Mutations in a minibinder directed at a Lewinellaceae putative transcriptional regulator

A phenylalanine on a helix near the target's C-terminus stood out in the starting model, where side chains from three binder helices gathered around it. The target was a putative transcriptional regulator from Lewinellaceae, and the binder was a four-helix protein of 90 residues. All structures were computed, and each outcome reflects a predicted interface rather than a measured affinity.

Target sequence: MKEALLISVKPQYVDRILDGTKTIELRKVKPRQADVQLVIIYCTYPNKEVACICKIEEILEMNPTDLWNNYNDWLGIEKASFFDYYQKSTKAVGIKIKDVVALPHELSLDEVRRRLPGFSPPQTYQYVSYKTLHACFADYSTHFIKNAPNTAPSSSRR

Starting binder sequence: MSEEERRERRKRLIEQSVEILKRELEAYLKGESDIASQLELYFVLILMSEEFREAFMKATGMSEEELKKLVESLKKTAEEVEKKEEKEEQ

Here is the predicted structure of the unmutated complex.
Amino acid sequence: MKEALLISVKPQYVDRILDGTKTIELRKVKPRQADVQLVIIYCTYPNKEVACICKIEEILEMNPTDLWNNYNDWLGIEKASFFDYYQKSTKAVGIKIKDVVALPHELSLDEVRRRLPGFSPPQTYQYVSYKTLHACFADYSTHFIKNAPNTAPSSSRR
Amino acid sequence: MSEEERRERRKRLIEQSVEILKRELEAYLKGESDIASQLELYFVLILMSEEFREAFMKATGMSEEELKKLVESLKKTAEEVEKKEEKEEQ
């Protein structure tokens, strides 16, 4: 069963991911499943919404000093904040991301909870099957398919 | 950030996203059918926005009718892949 990785990211870092200035997301442990390719990014308070979907290009693991010295241009975080995050860690994990697809509508936490009762934003990593995601949002595709015009293209359309 | 800057940023994000989806569609059409579930998810998200749909149709030359048929095909293929995966996990 194929699954997507769901992660929580603070709004300022989501902005940098969307702008392309941050291409490496920071964690302290690797995801359990090495073959997960799709990442869904939940933007935390105050936004509280799913902001984008992207792919994992590579998972990096090294000590924090090496990660900073070799990758700081892509981390999208200030040096002080970076080393504060890792102050008690001997290893840093960098999730390199690519192919960032922005959501054209804000998929709010309330909207997600209506579709997935009991949903809570991930604290570290959460995995969601493609089957679950597909079923969760199936009504949008069904509505579009059923509302397509049955008639030939005509000028009666505004 | 000004309202004009927000509109410009949104336009760039839509254009960038559409180019990614176009590339993914091309890969699917070349025979990478195992990505159908992923691609269908992207198209569910596009159908949430008329603006995104219009940008995608403009970038690909696809009509609304062609897009409907594509979404139907992806949905069927994704369901078949998911059923096969459930069988293999038994």
């Amino acid at each position: 069963m194929k699954e997507a990785l769901l992660i929580s990211v603070k709004p300022q870092y989501v902005d940098r991911i969307l702008d392309g200035t941050k291409t490496i997301e920071l964690r302290k442990v690797k995801p359990r499943q090495a073959d997960v390719q799709l990442v869904i990014i939940y933007c935390t308070y105050p936004n509280k919404e799913v902001a984008c979907i992207c792919k994992i290009e590579e998972i990096l693991e090294m000590n924090p000093t090496d990660l900073w010295n070799n990758y700081n241009d892509w981390l999208g975080i200030e040096k002080a904040s970076f080393f504060d995050y890792y102050q008690k860690s001997t290893k840093a994990v960098g999730i390199k991301i690519k192919d960032v697809v922005a959501l054209p509508h804000e998929l709010s936490l309330d909207e997600v909870r209506r579709r997935l009762p009991g949903f809570s934003p991930p604290q570290t990593y959460q995995y969601v099957s493609y089957k679950t995601l597909h079923a969760c949002f199936a009504d949008y595709s069904t509505h579009f398919i059923k509302n397509a015009p049955n008639t030939a293209p005509s000028s009666s359309r505004r | 950030m000004s309202e004009e800057e927000r509109r410009e940023r949104r336009k760039r994000l839509i254009e960038q996203s559409v180019e990614i989806l176009k590339r993914e569609l091309e890969a699917y059409l070349k025979g990478e059918s195992d990505i159908a579930s992923q691609l269908e998810l992207y198209f569910v998200l596009i159908l949430m926005s008329e603006e995104f749909r219009e940008a995608f149709m403009k970038a690909t030359g696809m009509s609304e009718e062609e897009l409907k048929k594509l979404v139907e095909s992806l949905k069927k293929t994704a369901e078949e892949v998911e059923k096969k995966e459930e069988k293999e996990e038994q």

That phenylalanine was target F144. Binder helix 1 met target D15, L18 and D19 and the strand around V101, while helix 2 covered a largely hydrophobic surface including target I53, F137 and Y140. Each candidate was made from the running best, initially the starting design, and compared with it. Only favored mutations were carried forward.

Candidate 1, Y42→R, was expected to make little difference. On binder helix 2, the tyrosine had rested against target L38 and I53. Arginine kept I53, exchanged L38 for V101 and hydrogen-bonded to the backbone of target D99. Its long aliphatic stem may have replaced enough of the ring's packing to make an even trade.

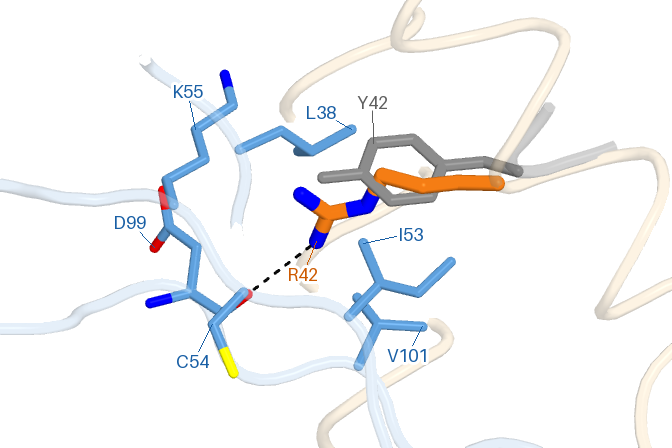
Y42→R near target L38, I53, D99 and V101, with the old side chain in gray, the new one in orange and target residues in blue. Here and below, any dashes link polar atoms that lie close in one sampled model; the text goes by what most predictions agree on, which may be fewer bonds.

Candidate 2 carried K75→R, to which the calculation was indifferent. Both side chains reached from helix 4 to hydrogen-bond with target T142, so the charge and the partner were preserved.

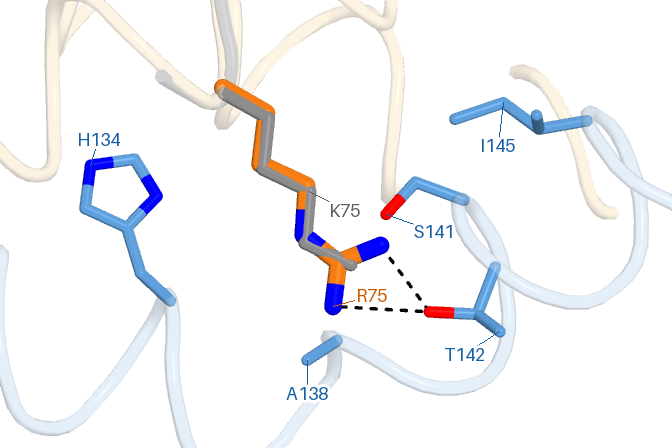
K75→R beside target S141, T142 and I145.

Candidate 3, I20→T + L45→E + M48→R, was disfavored by the calculation. On helix 1, T20 retained the contacts with target D99 and V101. On helix 2, E45 left target I53, met F137 and formed a salt bridge with R115. In the following loop, R48 hydrogen-bonded to target Y140 but also approached the positive R115. Repulsion there, or a carboxylate among hydrophobic groups, may have outweighed the new bonds, although no mutation was isolated.

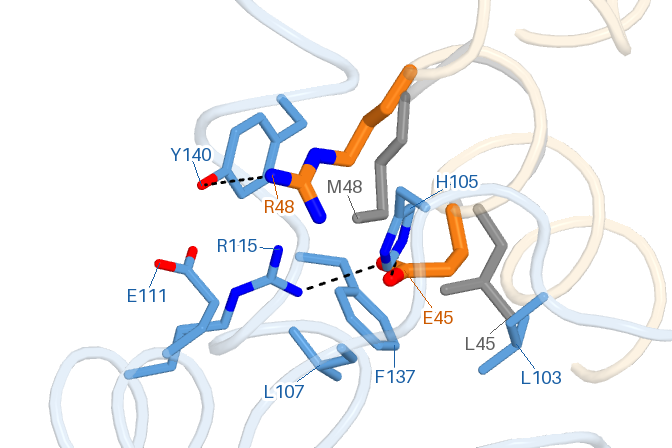
L45→E + M48→R among target L103, H105, R115, F137 and Y140.

In candidate 4, E89→I was expected neither to help nor to hurt. The glutamate, at the end of helix 4, had only grazed target M1, and isoleucine found no lasting partner.

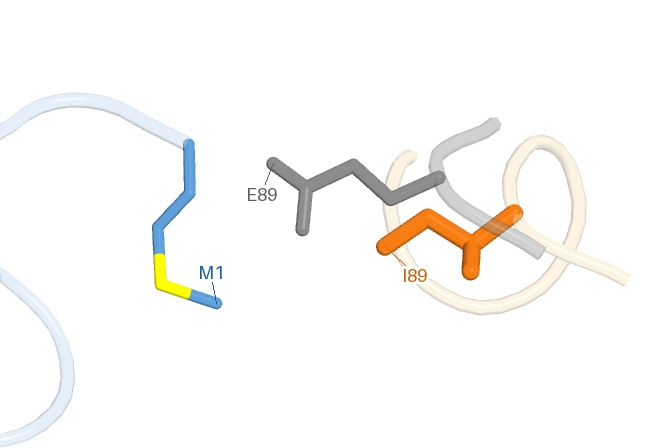
E89→I with target M1.

Candidate 5 combined I20→K + E40→N + V71→F and was expected to hurt greatly. Binder K20 lost its packing against target V101 and bonded to the V100 backbone. Binder N40, on helix 2, gave up target H134 for L38, while F71, on helix 4, met target D139 and Y140 instead of I145. The binder shifted, losing the salt bridge from its R23 to target D99 and the contact of its L41 with target L133. The cost could not be traced to one mutation.

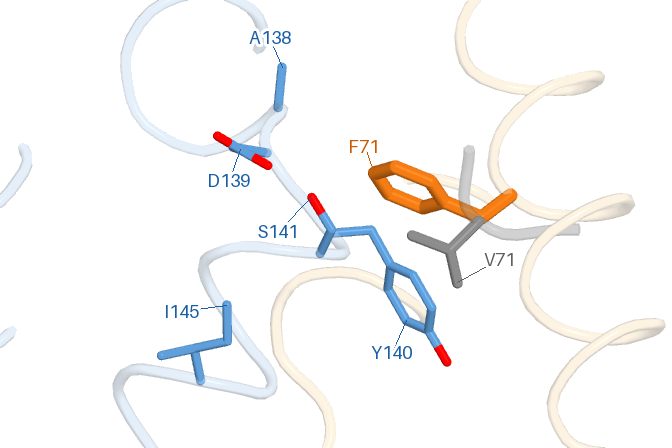
V71→F near target D139, Y140 and I145.

For candidate 6, R9→L + L45→I + M48→P was disfavored. On helix 1, R9 had formed salt bridges with target D15 and D19 and a hydrogen bond to the D15 backbone, whereas leucine made no stable contact. Binder I45 exchanged target I53 for F137, and P48 stayed against target Y140. Losing the charge pairing was a plausible cause, though proline may also have strained the loop.

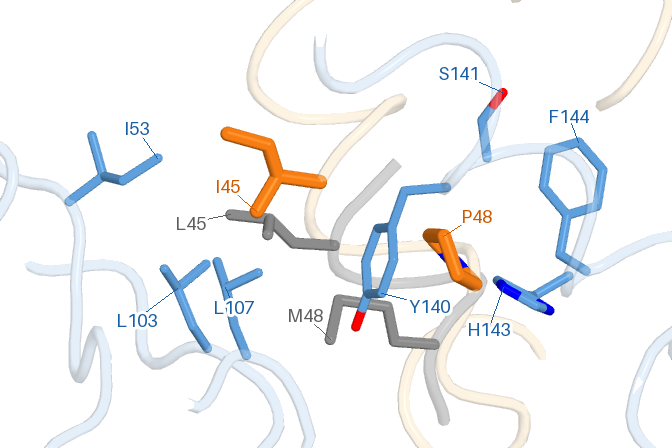
L45→I + M48→P with target I53, L103, Y140 and F144.

Candidate 7, S49→N, was favored by the calculation and became the running best. Both residues lay against target P104 from the loop after helix 2, so the local contact did not explain the gain. Elsewhere, binder L21 reached target V101, and binder E40 and V44 engaged target S141, while some other packing lapsed. Asparagine may have helped by subtly resettling the interface.

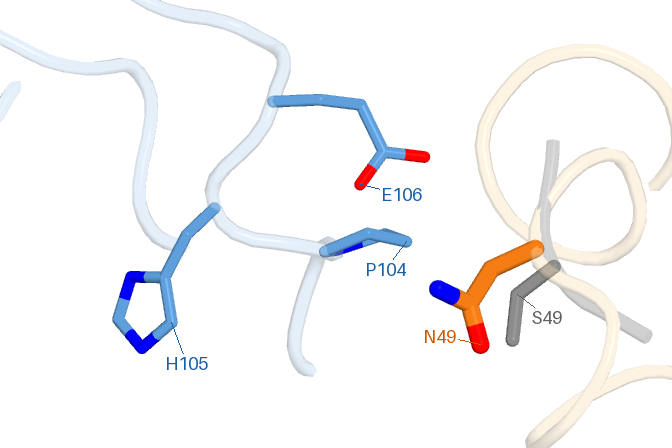
S49→N beside target P104, H105 and E106.

Candidate 8 introduced S17→N + S33→E + Q38→R, which together were expected to help and were carried forward. Like serine, N17 on helix 1 touched target V101 and hydrogen-bonded to the A102 backbone. Binder position 33 had no steady partner before or after. On helix 2, R38 kept target L38 and added packing against K55 despite their like charges. Binder R12 also gained a salt bridge with target D19. Broader contact may have accounted for the benefit, but the credit belonged to the group.

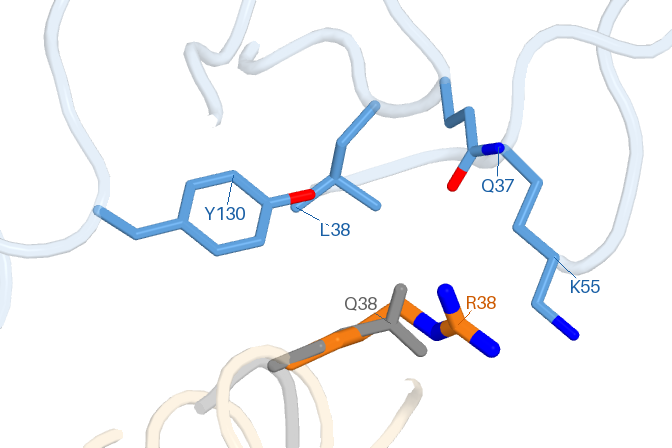
Q38→R near target Q37, L38, K55 and Y130.

With L45→A + M48→R + E72→L, candidate 9 came out about level with the running best. Binder A45 kept target F137 but lost Y140, and binder R48 kept target Y140 but lost H143 and F144. On helix 4, L72 touched target I145 as glutamate had. New packing of binder L41 against target F137 may have compensated. Arginine at 48 was thus tolerated here, which cautioned against blaming it alone for candidate 3.

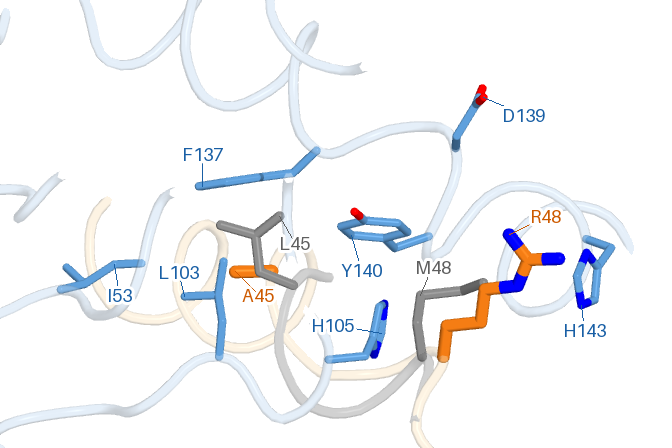
L45→A + M48→R with target H105, F137, Y140 and H143.

Candidate 10, E82→Q, left the prediction essentially unchanged. This helix 4 glutamate had no persistent target contact in the running best, and glutamine merely brushed target M1, so the charge appeared dispensable.

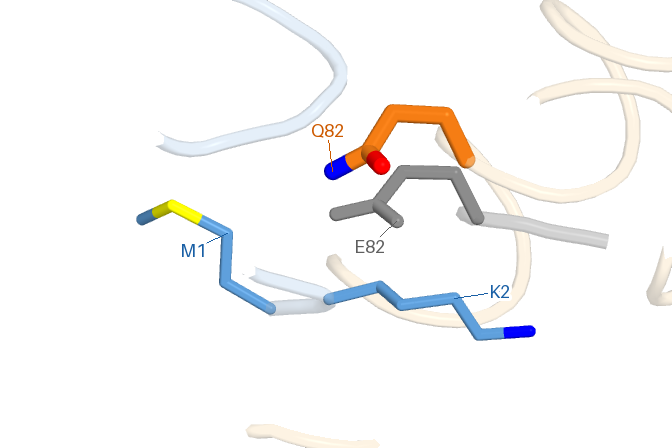
E82→Q beside target M1 and K2.

Candidate 11 carried R10→K + V44→M + I46→N, and the calculation favored it, making it the running best. On helix 1, K10 came only into glancing contact with target P104. On helix 2, V44 had met target Y140 and S141, whereas M44 lay against target H134 and F137. Binder N46 kept target P104 but gave up isoleucine's contacts with V101 and L103. Flexible methionine fits well against aromatic rings and may have contributed, though it was not tested alone. The gain came despite the loss of the salt bridge from binder R12 to target D19.

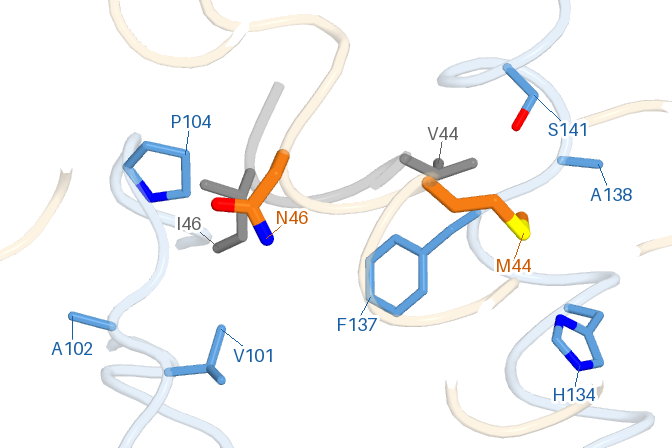
V44→M + I46→N among target V101, P104, H134, F137 and S141.

In candidate 12, V71→R was neutral in the calculation. Arginine turned a marginal contact between helix 4 and target S141 into a hydrogen bond. Meanwhile target F144 lost binder L47 and L67 and gained binder M48, so the changes may have cancelled.

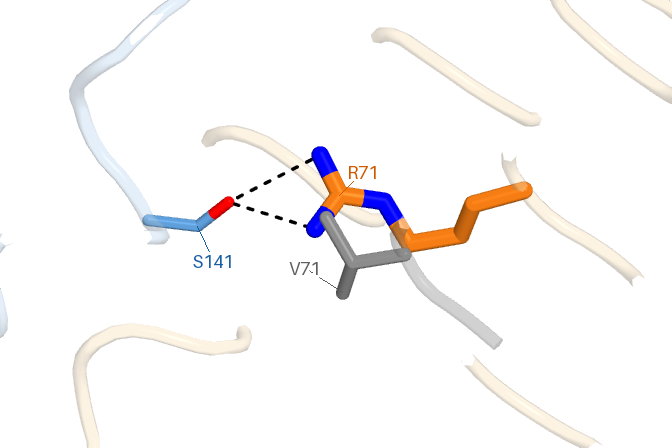
V71→R with target S141.

Candidate 13, I20→R + E24→R + N46→R, was strongly disfavored. Binder I20 had lain against target D99 and V101, binder E24 had paired with target K55, and binder N46 had touched target P104. The variant could not be placed reliably, so its contacts were unknown. Reversing the charge opposite target K55 and crowding the interface with arginines were possible causes.

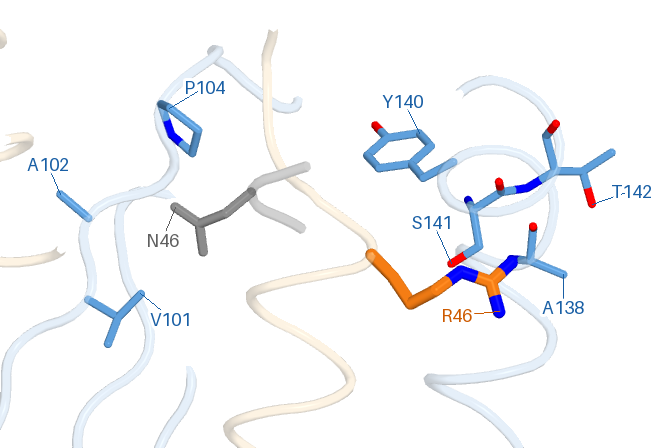
N46→R, with the variant overlaid on the earlier design's pose, near target V101, A102, P104 and Y140.

From candidate 14, R12→H, no appreciable change was expected. The helix 1 arginine had hydrogen-bonded to the backbone of target L18, while histidine held no steady contact. That bond was perhaps minor, or was offset by one regained between binder E40 and target H134.

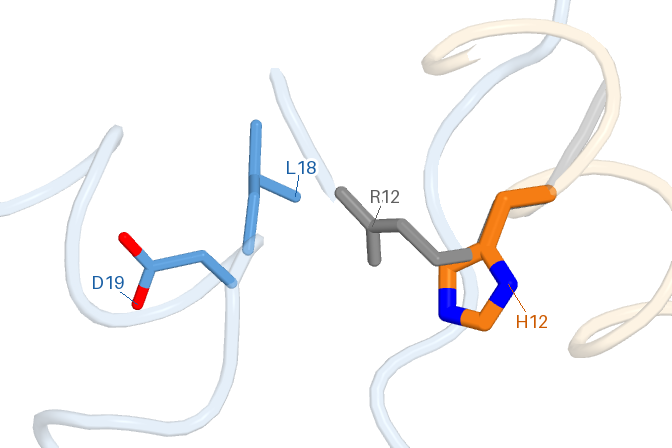
R12→H beside target L18 and D19.

Candidate 15, R9→N + N46→D + E85→D, was expected to hurt severely, and the binder adopted a different pose. Binder N9 lost arginine's salt bridge with target D15 and its packing against L18. Binder D46 left target P104 and only skimmed F137 and A138, while binder position 85 remained at the fringe near target K2. As in candidate 6, losing R9 accompanied a poorer result, but the new charge at 46 could also have been responsible.

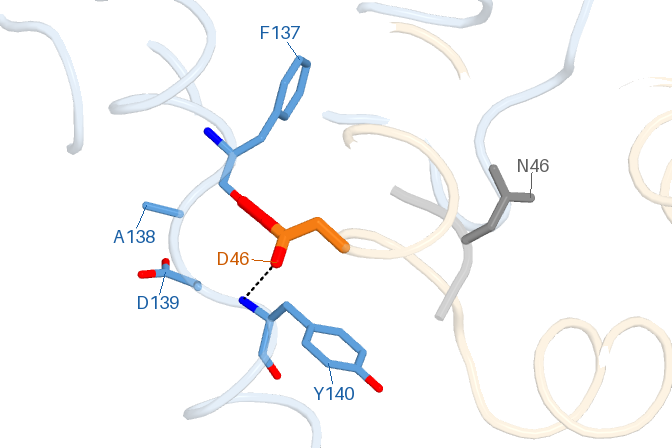
N46→D, with the old binder overlaid on the new pose, near target F137, A138, D139 and Y140.

Candidate 16 combined L21→A + L45→F + E82→D and was disfavored by the calculation. On helix 1, A21 lost a faint contact with target V101. Binder L45 had packed against target I53 and Y140, but F45 scarcely reached Y140. The binder sat differently, with its D82 hydrogen-bonding to target H134 and the K131 backbone. The rigid ring may have fitted poorly into leucine's space, and the new polar bonds apparently did not compensate.

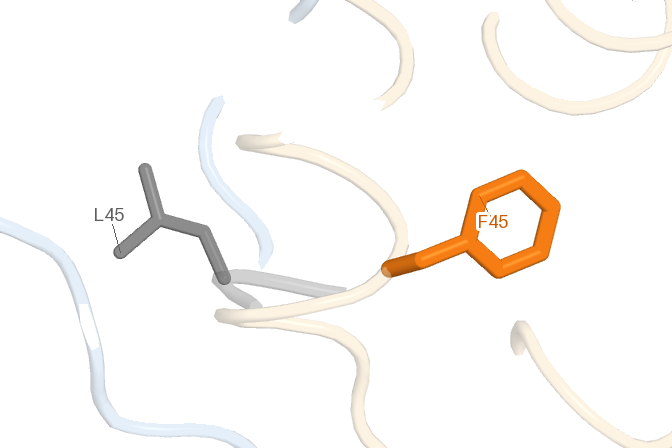
L45→F, with the old binder overlaid on the new pose and no target residue near enough to draw.

The overall best was candidate 11, which carried R10→K + S17→N + S33→E + Q38→R + V44→M + I46→N + S49→N. The calculation strongly favored it over the starting design, and its interface was predicted with confidence.

Final binder sequence: MSEEERRERKKRLIEQNVEILKRELEAYLKGEEDIASRLELYFMLNLMNEEFREAFMKATGMSEEELKKLVESLKKTAEEVEKKEEKEEQ

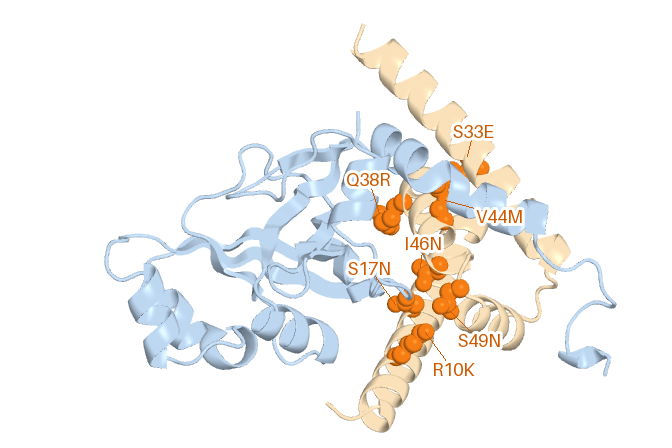
The final complex, with the target in pale blue, the binder in pale orange and side chains that differ from the start as orange spheres.

Overall, the predictions favored a hydrophobic center with polar partners around it. Flexible or aliphatic side chains at binder L41, M44, L45 and M48 covered target I53, L133, H134, F137 and Y140, while binder L47, R53, L67 and K68 surrounded target F144. On helix 1, the favored design had a positive R9 opposite target D15, a nonpolar I20 against target V101, and R23 and E24 paired with target D99 and K55, respectively. Binder asparagines at 17 and 49 hydrogen-bonded to the target backbone at A102 and P104, and the long binder R38 lay against target L38 and K55. Only S49→N was shown to improve the prediction on its own.

The predictions disfavored combinations that removed binder R9, made position 20 polar or charged, reversed the charge at 24, put a charge at 46, or placed glutamate, isoleucine or phenylalanine at 45, although alanine there was tolerated. Each of these cautions rested on grouped mutations. Single changes at binder positions 12, 42, 71, 75, 82 and 89 offered no predicted advantage, even when they added a hydrogen bond.